# A nanobody against a gastropod Pol polyprotein

The target is the retrovirus-related Pol polyprotein from transposon opus, from Gastropoda, possibly just one domain of it: MSQPQGESIQALLAALTSQLQSMTVQPNISAVSLKLPEFWTTSPEVWFARVEAQFGTKNISTDKTKYDYVVSALDVKTAEEVQDVLVNPPDANKYSVLKRALLKAFGKS

The starting binder is this nanobody: EVQLVESGGGLVQAGGSLRLSCVASGITIKNDLMAWYRQPPGNERDWVATILGGEANYADSVKGRFTVSRDNAKNTLYLQMNSLEPEDTATYYCWDIDNMIWGQGTLVTVSS

Computed backbone of the complex, before any changes:
């Protein structure tokens, strides 16, 4: 937590993005890969509503896969706001944890 | 002020049991996404368990030995730890992920 967070978070995002790329070539995705818009810090609830519709259309339902897609959509400043989740991911419930953290950090309370 | 306070740690012999408590104040934890983590001496913080609603998930190293539960009337999260091993020695933290707040930790020492 006391390390240079910009560099550490960029390395974490790059590693997770590489993991996502290996998963997006599943056979049931025709010729079109899923790309998410960058996370909307001013309208996170609407962003998640759009993203979850895309997950439904592409039959993306596993917790880890949804987590990886969301991580790939975060810039460094956004990732810093939720860095405890990115650094301390549980083995289960990754998407729920990250979604709740983003809504808390950027949503209207 | 939102605060989580863990208690129930201490020295216990291998094979023994402890129940940790995490009492919340300033918020109601009913239905919050919460977790237990632990930090062994000189090591990084490790995930132990997560609870969301009535569903709990556990790290492989503690499955079958540890149980997380929540008492909404007391606004308290529990970790029941059975069949303790020296490798369980750590400071245990509760984390309310919805509110992004950690407790102060409670030390558990398991002697052989």
């Amino acid at each position: 937590m006391s390390q240079p967070q910009g560099e550490s978070i960029q390395a974490l995002l790059a590693a997770l993005t590489s993991q996502l790329q290996s998963m997006t070539v599943q056979p049931n995705i025709s010729a079109v890969s899923l790309k998410l818009p960058e996370f909307w810090t001013t309208s996170p609830e609407v962003w998640f509503a759009r993203v979850e519709a895309q997950f439904g259309t592409k039959n993306i339902s596993t917790d880890k896969t949804k987590y990886d897609y969301v991580v790939s959509a975060l810039d460094v400043k956004t990732a810093e706001e939720v860095q405890d989740v990115l650094v301390n991911p549980p083995d289960a419930n990754k998407y729920s944890v990250l979604k709740r953290a983003l809504l808390k950090a950027f949503g209207k309370s | 002020e939102v605060q989580l306070v863990e208690s129930g740690g201490g020295l216990v012999q291998a094979g023994g049991s402890l129940r940790l408590s995490c009492v919340a104040s300033g918020i109601t934890i009913k239905n919050d996404l919460m977790a237990w983590y632990r930090q062994p001496p000189g090591n990084e913080r490790d995930w132990v368990a997560t609870i969301l609603g009535g569903e709990a998930n556990y790290a492989d190293s503690v499955k079958g030995r540890f149980t997380v539960s929540r008492d909404n009337a007391k606004n308290t999260l529990y970790l029941q730890m059975n069949s303790l091993e020296p490798e369980d020695t750590a400071t245990y933290y509760c984390w309310d992920i919805d509110n992004m707040i950690w407790g102060q930790g409670t030390l558990v020492t398991v002697s052989s």

The site combines a target loop, N88 to N93, with the helices on either side. The preceding helix presents D84 and V85, and the following one presents hydrophobic V97 beside positively charged R100. Both chains are numbered sequentially, so nanobody positions do not follow an antibody numbering scheme.

At the start, the binder's framework holds one side of the site: Y37 hydrogen-bonds to the backbone of target N88, W47 lies against P90 and D91, and W102 hydrogen-bonds to D84. Its CDR loops reach the loop's far end and both helices.

Every structure and outcome here is a computed prediction, and no affinity has been measured. Each variant is built on the baseline, the best design so far, and compared with it.

## CDR1 and CDR2 where loop meets helix

T50L, in CDR2, is predicted to be harmless, with no real gain either. The original threonine only grazes target P90, whereas leucine reaches N93 and V97. These new contacts do not translate into a better design, and the baseline keeps T50.

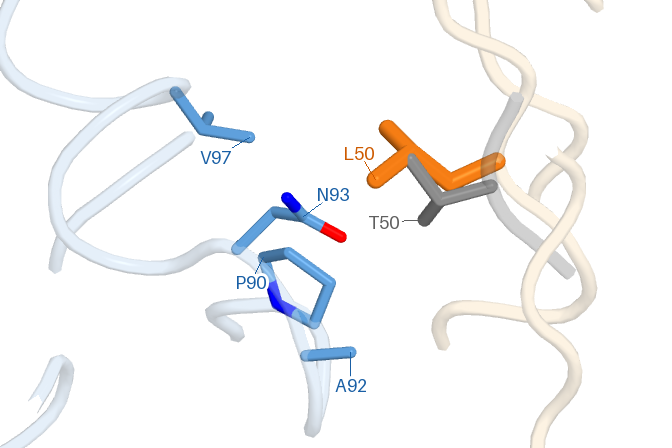
T50L near target P90, A92, N93 and V97, with the old side chain gray, the new one orange and target residues blue. Only one of the repeated predictions is pictured each time, with dashes for its possible hydrogen bonds; the text goes by what most predictions agree on, which may be fewer bonds.

L33E, in CDR1, is predicted to weaken binding. Leucine rests against target V97 and R100, and with glutamate the complex cannot be modelled reliably. An acid near arginine may look attractive, but here it probably puts a charge where nonpolar packing is needed. L33 stays.

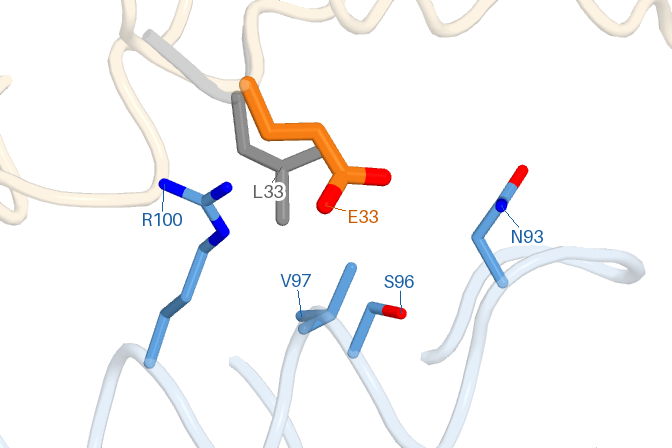
L33E laid onto the earlier design's pose, with target N93, S96, V97 and R100.

T50I is predicted to strengthen binding. Where threonine hardly meets target P90, isoleucine packs against both P90 and N93. Elsewhere, binder L33 gains contact with S96, M100 with K104, and R45 makes a backbone hydrogen bond with N88. Isoleucine keeps threonine's branching at the β-carbon while adding nonpolar bulk. Since leucine brings no gain, shape seems to matter as well as hydrophobicity. T50I enters the baseline.

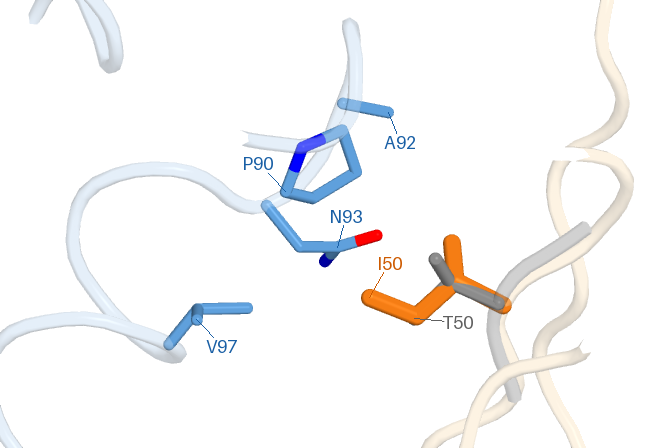
T50I with target P90, A92, N93 and V97.

## CDR3 beside the target's basic residues

N99K is predicted to be very harmful. The binder's asparagine makes only glancing contact with target K104, yet lysine leaves no trustworthy pose. Repulsion between the two lysines is a plausible cause: a residue can contribute little itself and still be sensitive to charge. N99 is retained.

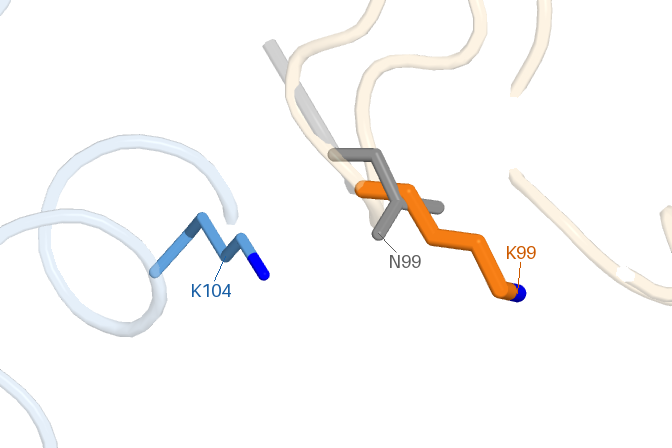
N99K beside target K104.

Predicted binding weakens with D98E. Both aspartate and glutamate pack against target R100 and form a salt bridge with it. The losses appear elsewhere, as binder R45 gives up its hydrogen bond with N88 and M100 its contact with A101. Fitting the extra methylene may shift the binder slightly, so conserving charge is not enough. The baseline keeps D98.

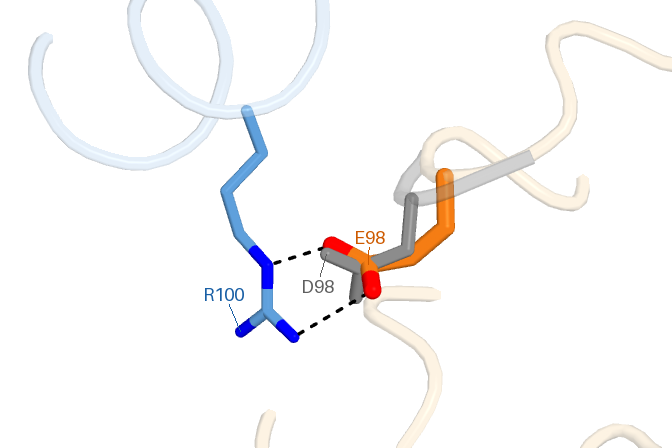
D98E beside target R100.

## The target loop and the nonpolar helix surfaces

N57Y, in CDR2, is predicted to be harmful. Asparagine packs against target A92 and hydrogen-bonds to N93, while tyrosine merely leans on N93. Binder N31 gains a backbone hydrogen bond with R100 and D98 reaches K104, but the L33–S96, R45–N88 and I50–N93 contacts (binder first) disappear. The ring seems to displace the binder as well as removing a polar interaction. N57 stays.

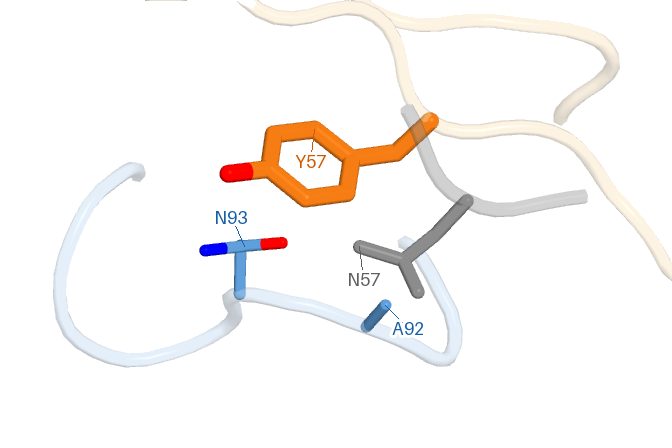
N57Y with target A92 and N93.

W95R, in CDR3, is predicted to weaken binding greatly. Tryptophan covers target D84 and V85, and the arginine variant has no dependable docked structure. Although arginine could in principle pair with D84, it probably cannot replace a broad, rigid ring against valine. W95 remains.

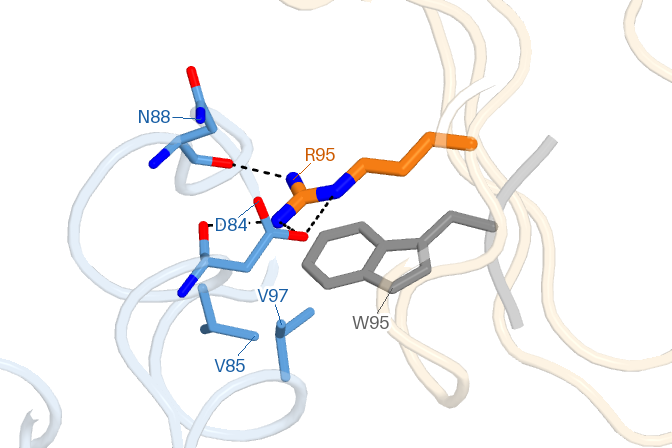
W95R with target D84, V85, N88 and V97.

A large loss of binding is predicted for N57L. Asparagine's contacts with target A92 and N93 give way to an uncertain pose. Leucine is similar in size but has no side-chain hydrogen-bonding group, which suggests that filling this space is insufficient. The mutation is dropped.

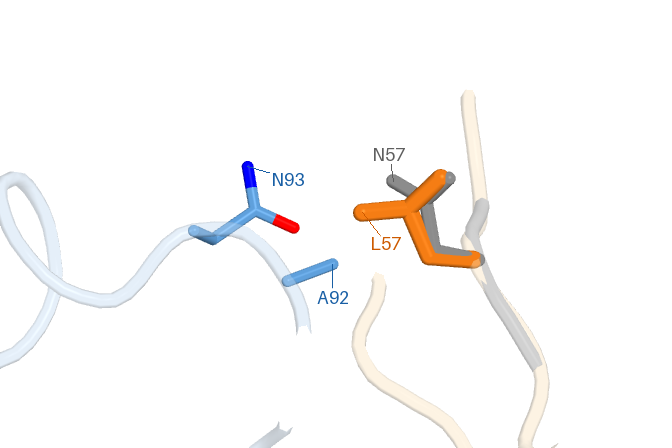
N57L laid onto the earlier design's pose, beside target A92 and N93.

L33N is predicted to be severely harmful. In the current baseline, leucine touches target S96, V97 and R100; with asparagine, the binder's placement is unresolved. Even an uncharged polar group seems a poor substitute, probably because burying an amide against valine costs its hydrogen bonds to water. Leucine is kept.

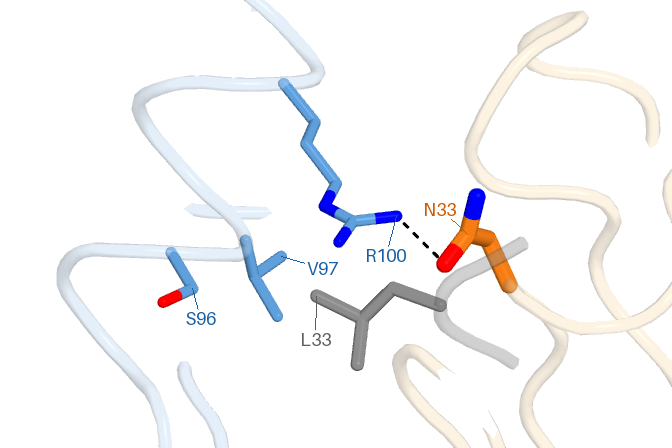
L33N with target S96, V97 and R100.

With N57E, predicted binding falls sharply. No reliable pose emerges to replace asparagine's fit against target A92 and N93. Glutamate can accept hydrogen bonds, but it is longer, charged and unable to donate them, and any of these differences could matter. The baseline is unchanged.

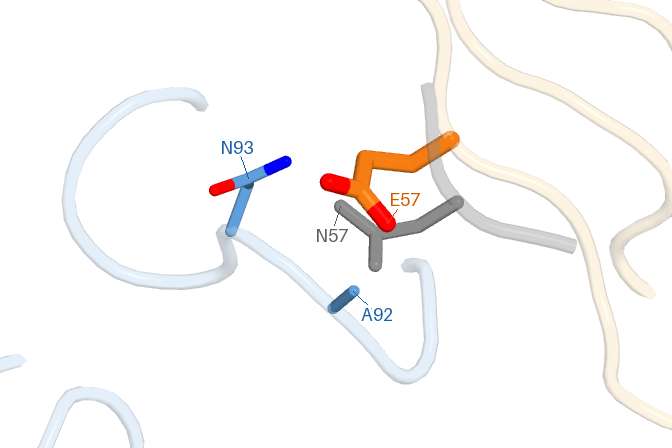
N57E beside target A92 and N93.

I97T, in CDR3, is predicted to weaken binding substantially. The binder's isoleucine packs against the target's V97, and threonine yields no convincing complex. It retains β-branching but is smaller and carries a hydroxyl, so lost hydrophobic contact is the likely explanation. I97 stays.

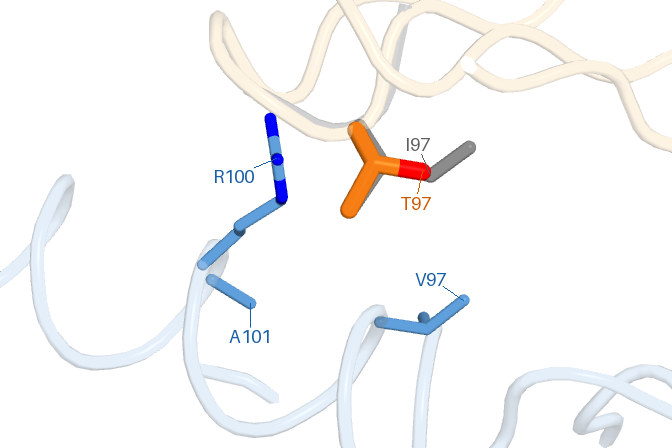
I97T laid onto the earlier design's pose, with target V97, R100 and A101.

L33K is also predicted to be very harmful. Leucine's packing on target S96, V97 and R100 is replaced by a pose too uncertain to interpret. Lysine brings a positive charge toward R100, but repulsion cannot be the whole story, since acidic and neutral polar replacements fare poorly too. The common factor appears to be loss of a compact nonpolar side chain. L33 is kept.

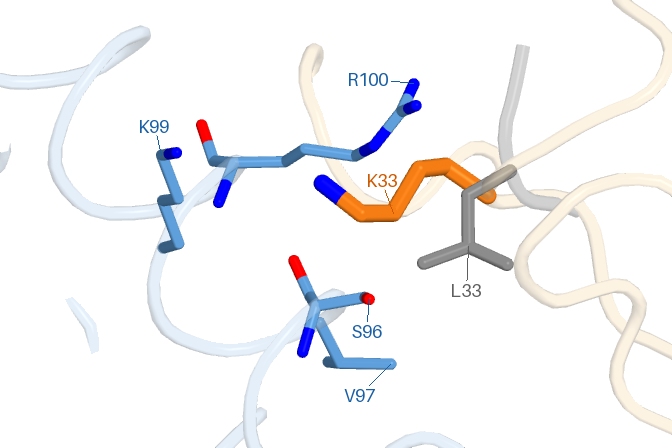
L33K laid onto the earlier design's pose, with target S96, V97, K99 and R100.

## Along the helix from R100

L52D, in CDR2, is predicted to be helpful. Leucine scarcely reaches target R100, whereas aspartate forms a salt bridge with it, joining the one from binder D98. Compare position 33, where an acid near the same arginine displaces useful packing. Here there is little packing to lose, and the carboxylate can evidently reach its partner in the model. The baseline now carries T50I/L52D.

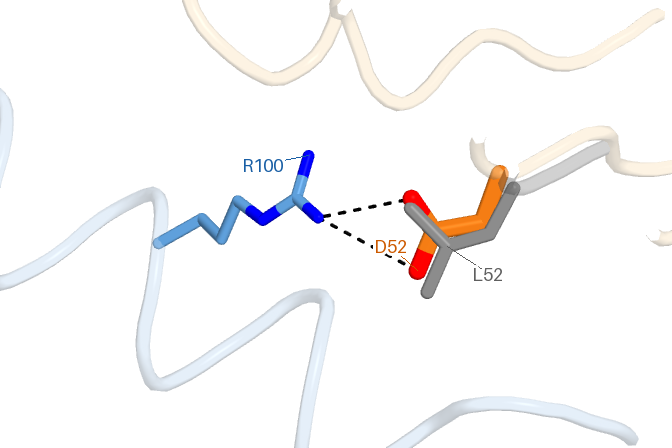
L52D beside target R100.

M100L, in the binder's CDR3, is predicted to strengthen binding. Methionine packs against target A101 and K104; leucine keeps both and adds A105. Binder I97 also extends its contacts to R100 and A101, and N31 gains a backbone hydrogen bond with R100. The branched, less flexible leucine may fit the shallow alanine surface better and settle CDR3 against the helix. The baseline becomes T50I/L52D/M100L.

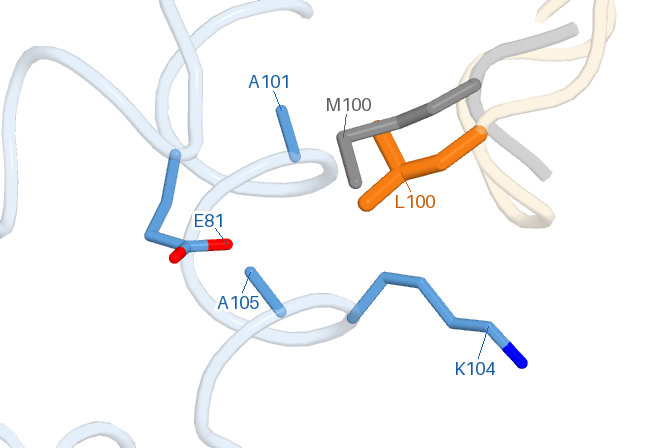
Binder mutation M100L with target E81, A101, K104 and A105.

D52S is predicted to weaken binding markedly. Serine only brushes target R100, so the salt bridge is gone, and binder I97 loses its contact with that arginine too. Together with the earlier leucine, this suggests that the benefit at position 52 comes from negative charge rather than from being small or polar. D52 is retained.

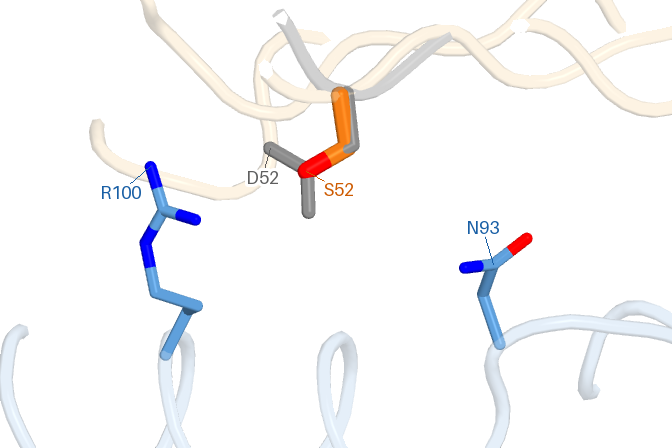
D52S with target N93 and R100.

## CDR2 against A92 and N93

For N57R, the prediction is a severe weakening of binding. Asparagine sits against target A92 and bonds to N93, but the arginine variant cannot be placed with confidence. Arginine has hydrogen-bond donors to spare, yet its long, charged side chain probably cannot put them where the short amide sits. N57 stays.

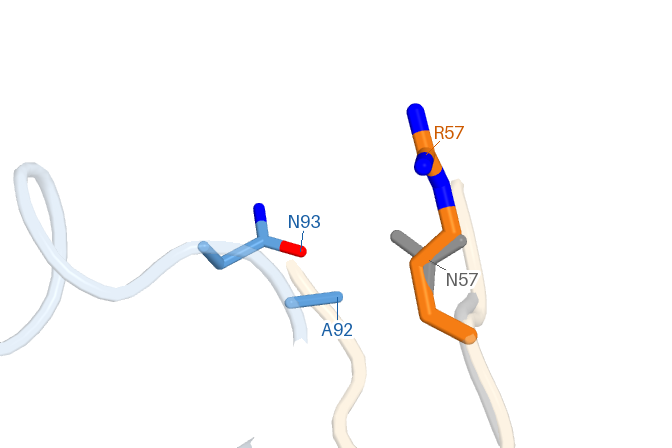
N57R beside target A92 and N93.

N57D is predicted to be harmful. Aspartate preserves the packing on target A92 but loses the hydrogen bond to N93, and binder D98 no longer packs against R100. Because aspartate nearly matches asparagine in shape, the comparison points to the neutral amide itself. None of the replacements tried here shows that hydrogen bond in a reliable pose. The baseline keeps N57.

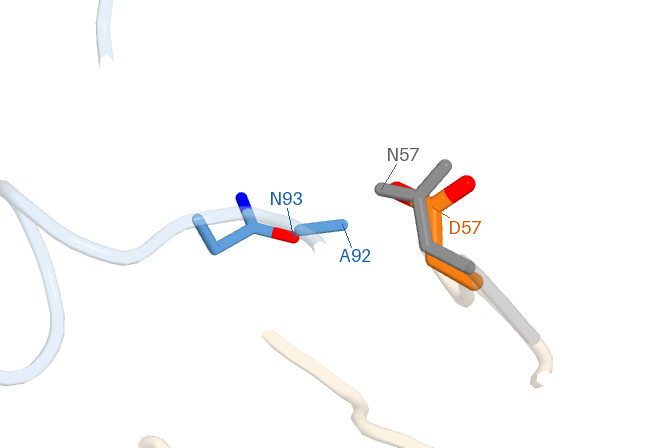
N57D beside target A92 and N93.

## The whole interface

The best design overall carries T50I/L52D/M100L. It is predicted to bind much more strongly than the starting nanobody, and its interface is modelled with confidence.

Its sequence is: EVQLVESGGGLVQAGGSLRLSCVASGITIKNDLMAWYRQPPGNERDWVAIIDGGEANYADSVKGRFTVSRDNAKNTLYLQMNSLEPEDTATYYCWDIDNLIWGQGTLVTVSS

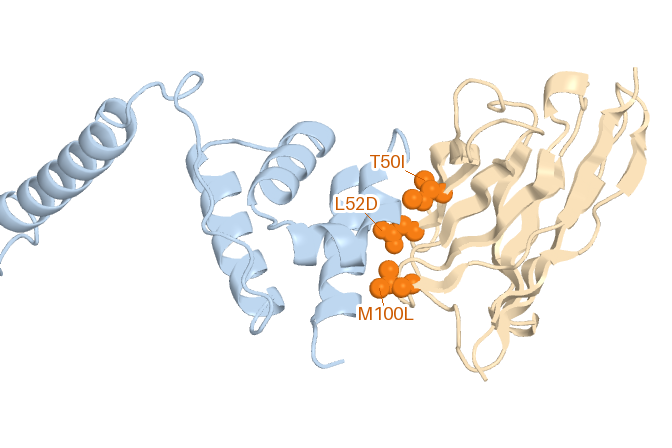
The final complex, with the target pale blue, the binder pale orange and the side chains that differ from the start as orange spheres.

Along the target helix from S96 to A105, the predictions favor aliphatic packing: binder L33 against S96, V97 and R100, I97 against V97, R100 and A101, and L100 against A101, K104 and A105. On the other helix, they favor keeping the broad ring of binder W95 over D84 and V85.

Target R100 is best served in these models by short acidic side chains at binder positions 52 and 98. At the target loop, the preferred residues are β-branched, nonpolar I50 against P90 and N93, and the neutral amide of N57 against A92 and N93. Binder framework residues Y37, R45, W47 and W102 also contact the loop or D84, though no mutation tests their importance.

The predictions argue against polar or charged replacements at binder positions 33, 95 and 97, a lysine at 99 near target K104, a longer acid at 98, loss of the charge at 52, and every replacement tried for N57. What they favor is closely fitted nonpolar contact, with aspartates placed where they reach R100 without disturbing that packing.